# Nanobody variants against a DUF3368 domain-containing protein

The target is a DUF3368 domain-containing protein from Cyanophyceae.

Target sequence: MNKIVINTSPLIVLFKSQLTYFLPQLFTEIIVPSRVWSEIVKAGKIDIASQQLPNSTWAKQVKVSEISSLILPWGIDCGESEVLTFALENNGYRAVIDDAAARKVAKSLNIPFMGTLGILILAKKQGLITSISEPIQALQEAGLWLSNDLIQLLKEQVKE

Starting nanobody, numbered sequentially rather than by an antibody scheme: QLQLVETGGGLVKPGGSLRLSCVVSGFTSSKPFFAWVRQAPGKELEWVSSIDWNSGSTYYEDSVKGRFTISTDNAKNTLYLQMSSLKPEDTAVYYCARLEFNEDLGIFGFDHWGQGTQVTVSS

The predicted pose of the binder on its target:
Amino acid sequence: MNKIVINTSPLIVLFKSQLTYFLPQLFTEIIVPSRVWSEIVKAGKIDIASQQLPNSTWAKQVKVSEISSLILPWGIDCGESEVLTFALENNGYRAVIDDAAARKVAKSLNIPFMGTLGILILAKKQGLITSISEPIQALQEAGLWLSNDLIQLLKEQVKE
Amino acid sequence: QLQLVETGGGLVKPGGSLRLSCVVSGFTSSKPFFAWVRQAPGKELEWVSSIDWNSGSTYYEDSVKGRFTISTDNAKNTLYLQMSSLKPEDTAVYYCARLEFNEDLGIFGFDHWGQGTQVTVSS
């Protein structure tokens, strides 16, 4: 079974698109570092993510005490640093990150990762959805940047 | 193996036109998605246009729609980018690349690249 540690922006767009119900069906553990949790909840946001995360029993908040010395020099965001530190130090966890700088760090350090669209592809592969068309539109409207032409290219590659 | 070689870059005045070529060797029909990608000085890579070589379906970034046309010539194994109504902001190194959605990572990526060809739009 897959385990993930998820960053702020993927989690926000999944809440806003109403697709978080995939997460406990796809993953046995869903780690949300305390920095990420705080960014979503304690920022005083009125969005659905800040309202729903505290009541999400599948989300496990974890404190990351110290950012890895292998990650610090890259100068990426604090939430991303905690996500990557957790995944680096704990076998069997995959980081969920969308930012290009964070992905570059993960690739350089061989930290397992995926983007938000990877959750959607996994949901389709496991039969939770039959088409990616509606969920992709929901993610786009929720703030996941993806041009309409790239969405069509994705649909062709996955044979839709 | 797959090799991509770009030609056709150069200096052109605003409003001008230029045609880029990319000769593709080692093409397989199972991975038919090719793209033009550009990088302006000090900027990140920007996807410009893609084509499904099998179906002929074409895709464009919004900023180039109506000005740029991607096409292929199967007899010459060549991918083209016809650029018209060129603007100074189109100045960049243009790369030919194979576009693929990486299902394991859940991201778009380019797994093969050409060397790039410089396009400069300037008075």

Nothing here is measured: all structures and effects on binding are a model's predictions.

## 1. p.Phe33Tyr + p.Glu103Asp + p.Leu105Tyr

In the starting design, which is the first reference, Phe33 in CDR1 lies against target Leu153, Glu156 and Gln157. In CDR3, Glu103 forms a salt bridge with target Lys125, while Leu105 rests on target Phe113 and shares a backbone hydrogen bond with target Gly115.

The model rates the variant less likely to bind, and the reference stays. No reliable pose emerges, so the loss cannot be traced to any one substitution.

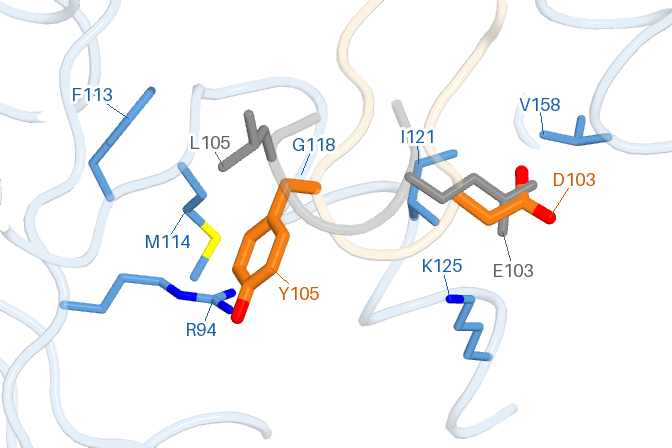
Substitutions p.Leu105Tyr and p.Glu103Asp are overlaid on the reference pose, with old side chains gray, new ones orange and target residues, including Phe113 and Lys125, blue. In every panel, a dashed line is a polar contact in that particular model; the discussion ignores those that don't recur across predictions.

## 2. p.Phe101Tyr

Binder Phe101, in CDR3, sits among target Leu117, Ile121, Leu154 and Gln157, and its backbone hydrogen-bonds to that glutamine.

With tyrosine, predicted binding is less likely, and phenylalanine is retained. The model cannot place the variant with confidence. The added hydroxyl may be poorly accommodated among mostly nonpolar neighbours.

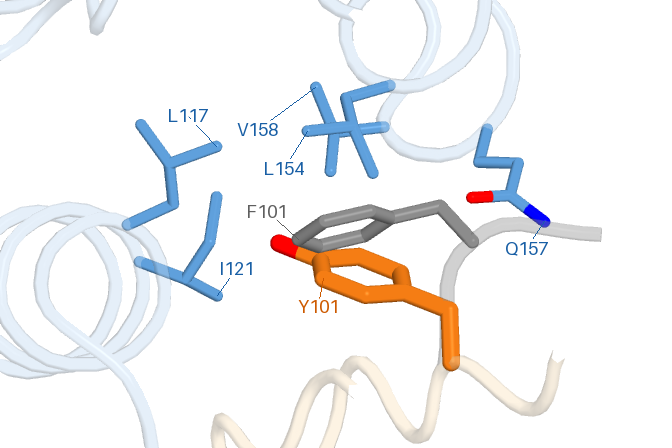
Substitution p.Phe101Tyr is shown among target Leu117, Ile121, Leu154 and Gln157.

## 3. p.Phe33Thr

A small polar side chain replaces the binder ring that lies against target Leu153, Glu156 and Gln157.

This variant is more likely to bind, by the model, and becomes the reference. Thr33 hydrogen-bonds to target Gln157. Binder Asp52 and Ser55 gain contacts with target Glu156, and binder Phe101 reaches target Val158. Threonine probably suits the polar side of this helix and lets neighbouring residues settle closer.

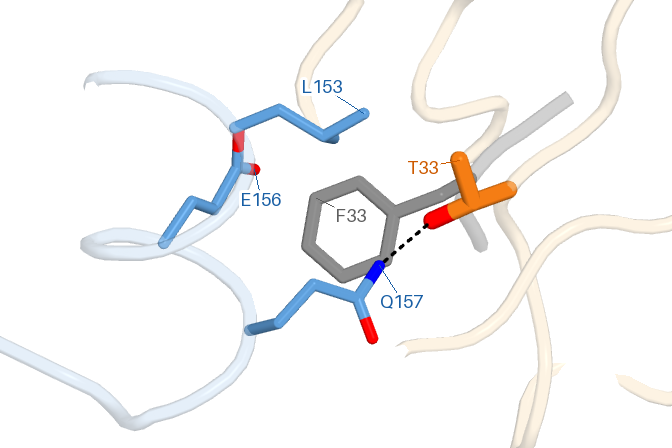
Substitution p.Phe33Thr appears beside target Leu153, Glu156 and Gln157.

## 4. p.Glu100Asp + p.Asp104Ile + p.Leu105Gln

Within CDR3, Glu100 grazes target Gln157, the backbone of Asp104 hydrogen-bonds to target Arg94, and Leu105 meets target Phe113 and Gly115.

Binding becomes far less likely in the prediction, and none of these substitutions is kept. The pose is uncertain. Putting a polar group against target Phe113 could contribute, but this variant does not separate the causes.

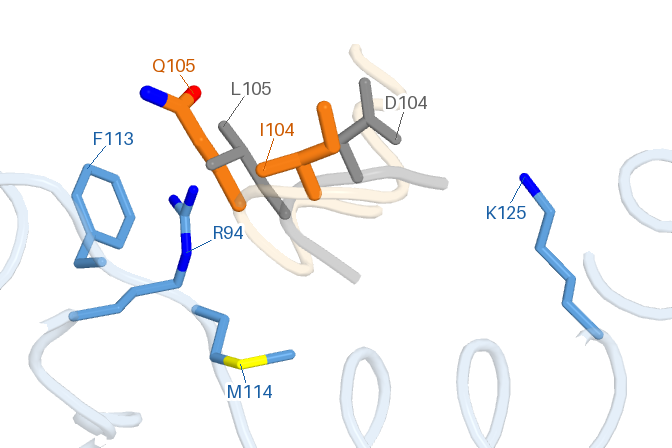
Substitutions p.Leu105Gln and p.Asp104Ile are drawn with target Arg94, Phe113, Met114 and Lys125.

## 5. p.Leu105Phe

Binder Leu105 now changes alone. Its side chain leans on target Phe113 while its backbone pairs with target Gly115.

The model finds this variant far less likely to bind, so leucine stays. There is no dependable pose to inspect. Since phenylalanine is also hydrophobic, the result suggests a limit on size or shape here.

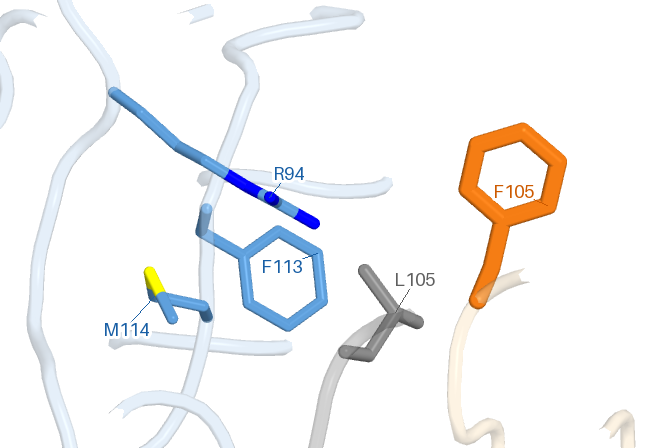
Substitution p.Leu105Phe is superimposed on the reference pose near target Arg94, Phe113 and Met114.

## 6. p.Leu105Asp

The same binder leucine, beside target Phe113, becomes a short, negatively charged residue.

Predicted binding is far less likely, and the reference holds. The complex again has no trustworthy arrangement. A carboxylate is costly to remove from water and is probably a poor partner for the target's aromatic ring.

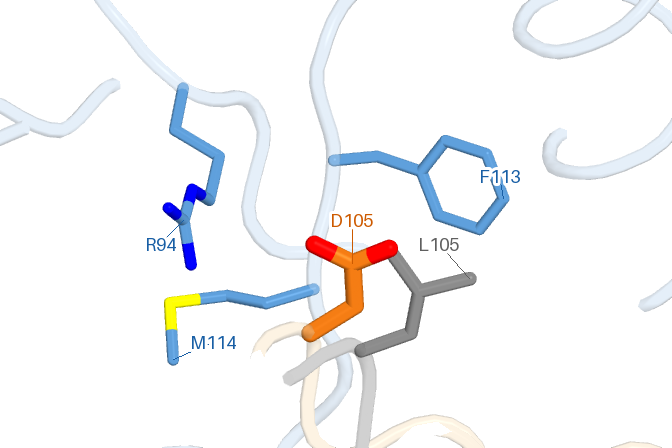
Target Arg94, Phe113 and Met114 are shown around p.Leu105Asp.

## 7. p.Gly106Asn

Gly106, in CDR3, makes only glancing contact with target Gly115, Leu117 and Gly118.

Asparagine leaves the nanobody far less likely to bind, according to the model, and is not adopted. With no reliable pose, the reason is tentative: the loop may need glycine's unusual backbone freedom, or pass too close to the target to fit a side chain comfortably.

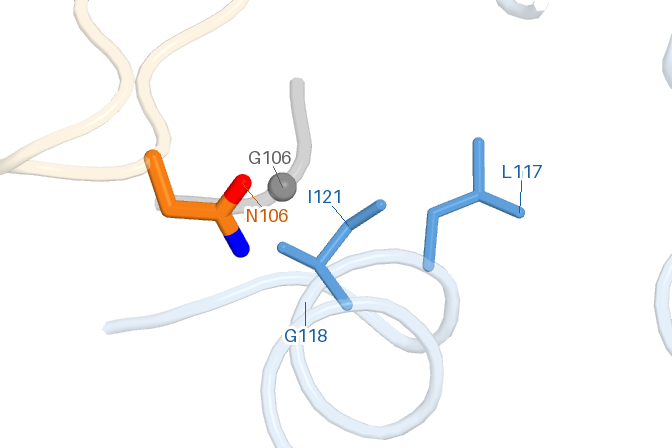
Substitution p.Gly106Asn is laid over the reference pose beside target Leu117, Gly118 and Ile121.

## 8. p.Ile107Thr

Binder Ile107, further along CDR3, rests against target Arg103. Threonine is similarly branched but smaller and polar.

The modelled likelihood of binding is about the same, and the reference keeps isoleucine. Thr107 only brushes target Arg103 and Phe113. Elsewhere, binder Glu103 gains packing against target Lys125, while a few contacts lapse, including that of binder Leu99 with target Leu153. Isoleucine's packing apparently contributes little.

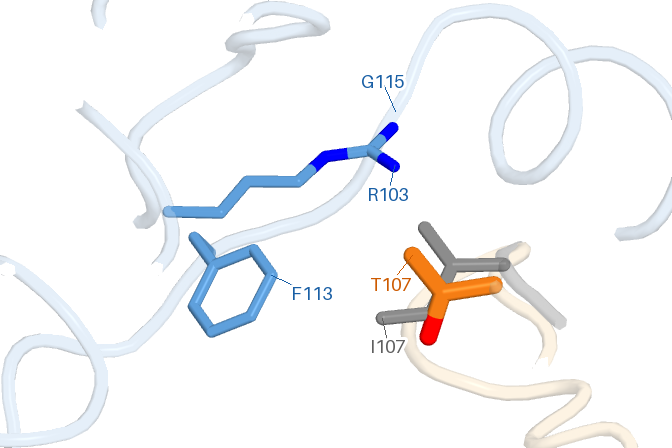
Substitution p.Ile107Thr is pictured with target Arg103, Phe113 and Gly115.

## 9. p.Asp52Asn + p.Leu105Val

Asp52, in CDR2, touches target Glu156, bringing like charges together. Binder Leu105 contacts target Phe113 and Gly115.

Together the substitutions make binding more likely in the model, and both enter the reference. Asn52 hydrogen-bonds to target Glu156, although binder Ser55 loses its own bond there. Val105 preserves leucine's packing and backbone bond. Relief of charge repulsion is a plausible explanation, but neither substitution is tested alone.

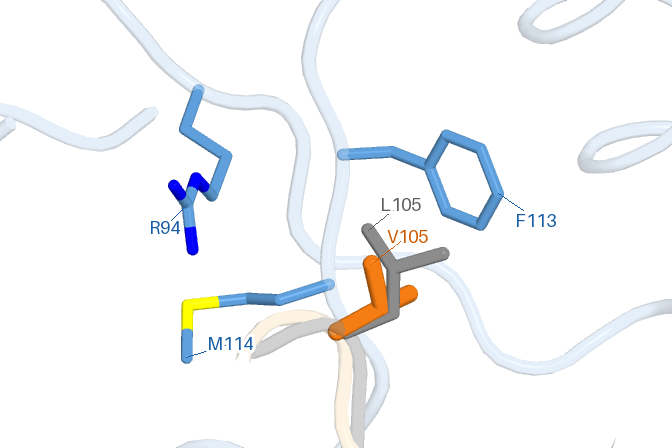
Substitution p.Leu105Val is shown next to target Arg94, Phe113 and Met114.

## 10. p.Phe101Ser

Binder Phe101 nestles among target Leu117, Ile121, Leu154, Gln157 and Val158, with a backbone hydrogen bond to the glutamine.

By the model, the serine variant is far less likely to bind, and it is set aside. Its placement is unresolved. A small polar residue would presumably leave the hydrophobic space between these target helices unfilled.

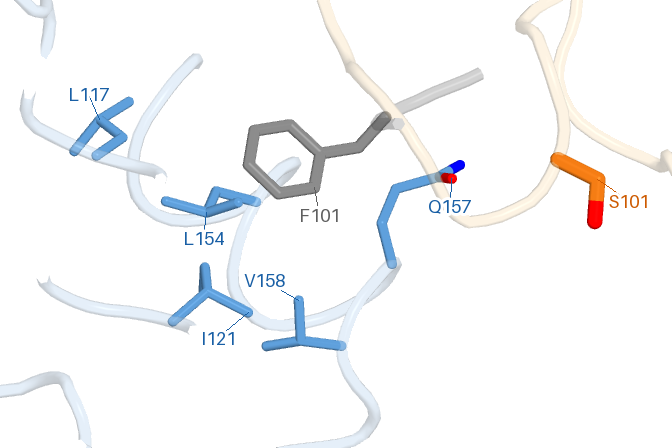
Substitution p.Phe101Ser is overlaid on the reference pose among target Leu117, Ile121, Leu154 and Val158.

## 11. p.Ile107Gln

In the current reference, binder Ile107 touches target Arg103 and Phe113.

Glutamine raises the predicted likelihood of binding and is carried forward. Gln107 still lies against target Arg103, while binder Glu103 loses contact with target Val158. These contacts do not explain the gain.

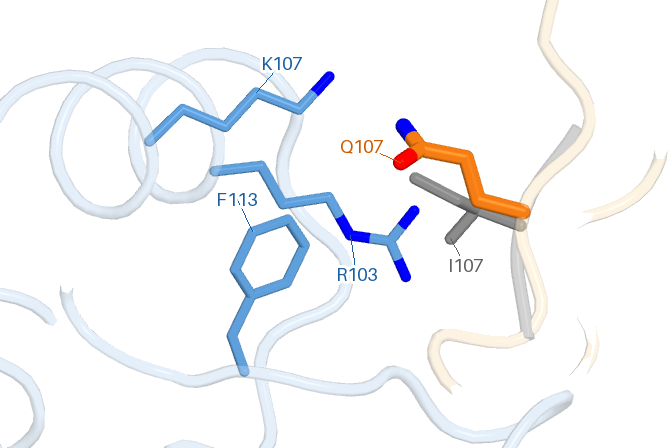
Target Arg103, Lys107 and Phe113 are drawn alongside p.Ile107Gln.

## 12. p.Glu100Tyr + p.Val105Leu + p.Gly109Asp

Binder Glu100 and Gly109 have no consistent contact with the target. Val105, which returns to leucine, meets target Phe113 and Gly115.

The model judges this combination more likely to bind, making it the reference. Tyr100 skims target Gln157, Leu105 keeps valine's contacts, and Asp109 finds no steady partner. Binder Leu99 gains contact with target Leu153. Binder Phe101 trades target Val158 for Leu117 and makes its backbone bond to target Gln157. The benefit may come indirectly through the shape of CDR3, and no single substitution can be credited.

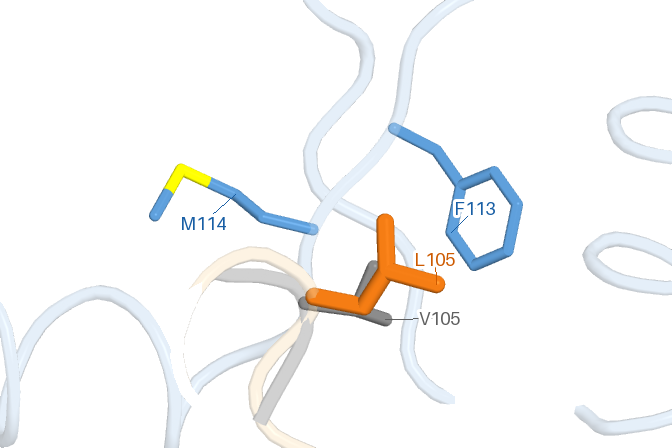
Substitution p.Val105Leu appears with target Phe113 and Met114.

## 13. p.Glu103Tyr

Binder Glu103 lies along target Ile121 and Lys125, forming a salt bridge with the lysine.

Tyrosine makes predicted binding far less likely, so glutamate remains. Tyr103 touches target Ile121 and Val158 and hydrogen-bonds to the backbone of target Gln157, while binder Phe101 loses target Leu117. The new contacts seem unable to compensate for the missing charge pair.

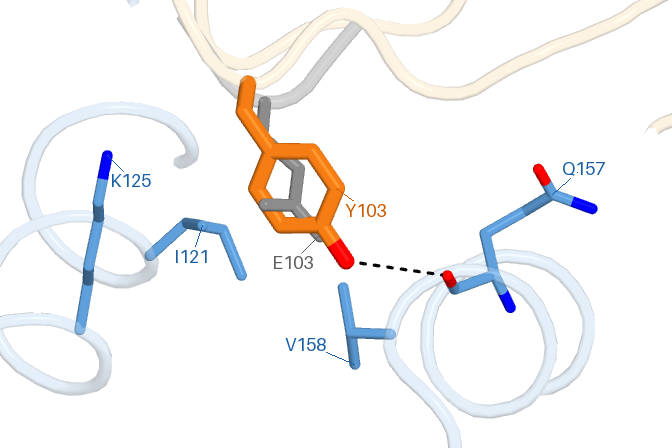
Substitution p.Glu103Tyr is shown with target Ile121, Lys125, Gln157 and Val158.

## 14. p.Phe101Met

A flexible hydrophobic chain replaces the binder ring seated among target Leu117, Ile121, Leu154 and Gln157.

This variant is less likely to bind, by the model, and is not kept. Met101 contacts target Ile121, Gln157 and Val158, and the nanobody shifts. Binder Asp104 gains a salt bridge to target Lys125, but binder Leu105 loses its contacts with target Phe113 and Gly115. The rigid ring probably helps hold the whole loop in register.

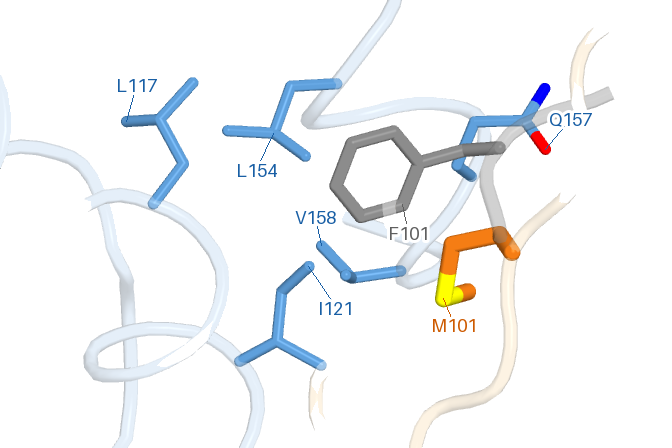
Target Leu117, Ile121, Leu154, Gln157 and Val158 surround p.Phe101Met.

## 15. p.Tyr100Phe + p.Glu103Arg

Binder Tyr100 lightly touches target Gln157, while binder Glu103 rests on target Ile121 and pairs with target Lys125.

The computed likelihood of binding falls, leaving the reference unchanged. Phe100 keeps the same faint contact. Arg103 reaches target Val158 and hydrogen-bonds to the backbone of target Gln157, but the salt bridge is gone. That loss is the likelier cause, as in variant 13, though an effect of position 100 cannot be excluded.

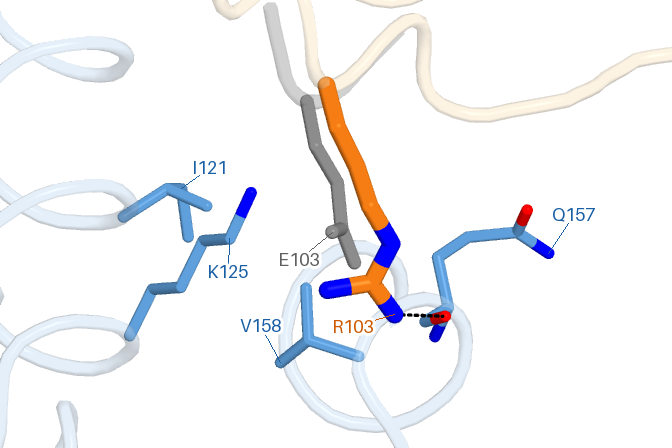
Substitution p.Glu103Arg is drawn near target Ile121, Lys125, Gln157 and Val158.

## 16. p.Ser57Asp + p.Gly106Trp + p.Phe108Leu

Ser57, in CDR2, grazes target Glu156. Binder Gly106 brushes target Arg103, Leu117 and Gly118, and binder Phe108 covers target Leu150, Leu153 and Leu154.

The model makes this variant far less likely to bind, and it is dropped. Asp57 places a negative charge near target Glu156. Trp106 spreads across target Met114, Gly118, Ile121, Leu122 and Lys125, while Leu108 exchanges target Leu150 for Gln157. Binder Phe101 loses target Leu117 and Gln157. Repulsion, crowding and the missing ring at position 108 could each contribute.

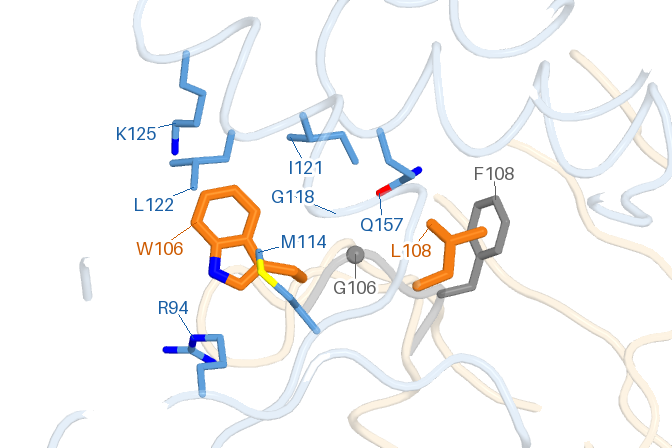
Substitutions p.Gly106Trp and p.Phe108Leu are shown with target Met114, Gly118, Ile121, Leu122, Lys125 and Gln157.

## 17. p.Gln107Phe

In the reference, binder Gln107 lies against target Arg103 and hydrogen-bonds to it.

With phenylalanine, the nanobody is predicted to be more likely to bind, and this becomes the reference. Phe107 contacts target Asp98, Arg103, Phe113 and Gly115, and binder Glu103 regains target Val158. Broader packing seems to outweigh the lost hydrogen bond. Reach may matter here, since glutamine and phenylalanine both extend further than isoleucine or threonine.

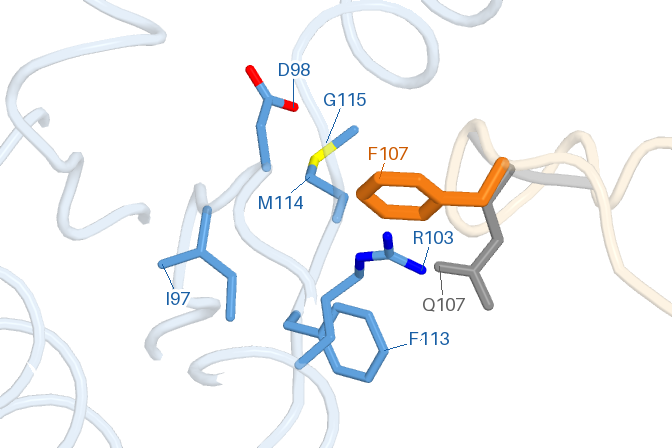
Substitution p.Gln107Phe is pictured among target Asp98, Arg103, Phe113 and Gly115.

## 18. p.Tyr59Ile

Tyr59, in CDR2, stretches along target Asp149, Gln152, Leu153 and Glu156 and hydrogen-bonds to the glutamate.

Binding is far less likely by the model, so tyrosine stays. Ile59 reaches only target Asp149. Binder Thr33, Trp47 and Asn52 also lose interactions with target Gln157, Leu150 and Glu156, respectively, despite a few gains elsewhere. Tyrosine's ring and hydroxyl probably seat this side of the nanobody on the helix.

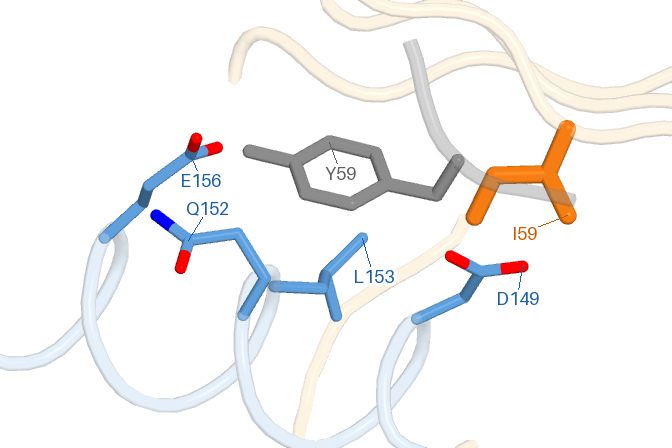
Substitution p.Tyr59Ile appears beside target Asp149, Gln152, Leu153 and Glu156.

## Final design and the target's preferences

Variant 17 is the best overall and is far more likely to bind than the start, by the model. It carries p.Phe33Thr + p.Asp52Asn + p.Glu100Tyr + p.Ile107Phe + p.Gly109Asp, and its interface is predicted with confidence.

Final sequence: QLQLVETGGGLVKPGGSLRLSCVVSGFTSSKPTFAWVRQAPGKELEWVSSINWNSGSTYYEDSVKGRFTISTDNAKNTLYLQMSSLKPEDTAVYYCARLYFNEDLGFFDFDHWGQGTQVTVSS

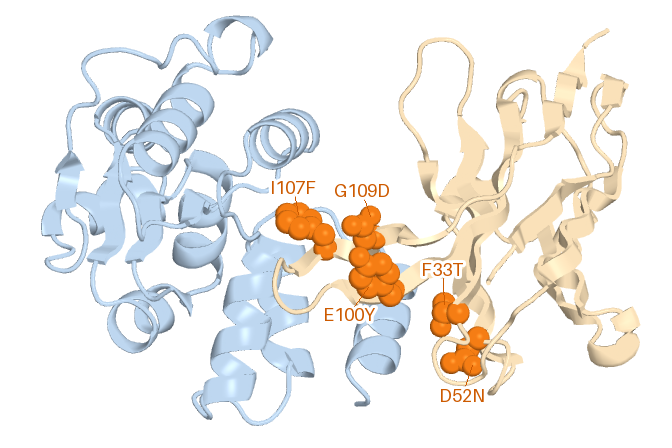
The final complex is shown with the target pale blue, the binder pale orange and side chains that differ from the start as orange spheres.

The predictions favor a hydrophobic centre supplied by CDR3. Binder Phe101 fits among target Leu117, Ile121 and Leu154 and outperforms tyrosine, methionine and serine. Binder Phe107 spans target Arg103 and Phe113, and binder Phe108, never varied alone, covers target Leu150, Leu153 and Leu154. Binder position 105 suits leucine or valine, which rest on target Phe113 and preserve the backbone bond to target Gly115.

Around that centre, the model prefers matched polar partners: binder Glu103 for target Lys125, a small Thr33 for target Gln157, and binder Tyr59 and neutral Asn52 for target Glu156. Binder Asn52, Tyr100 and Asp109 are supported only in combinations. The unvaried framework also takes part, with Trp47 on target Leu150 and both Tyr60 and Lys65 engaging target Asp149.

In the binder, the predictions argue against aromatic or acidic residues at 105, replacing Gly106 or Tyr59, giving up the salt bridge at 103 and, more tentatively, placing negative charge near target Glu156.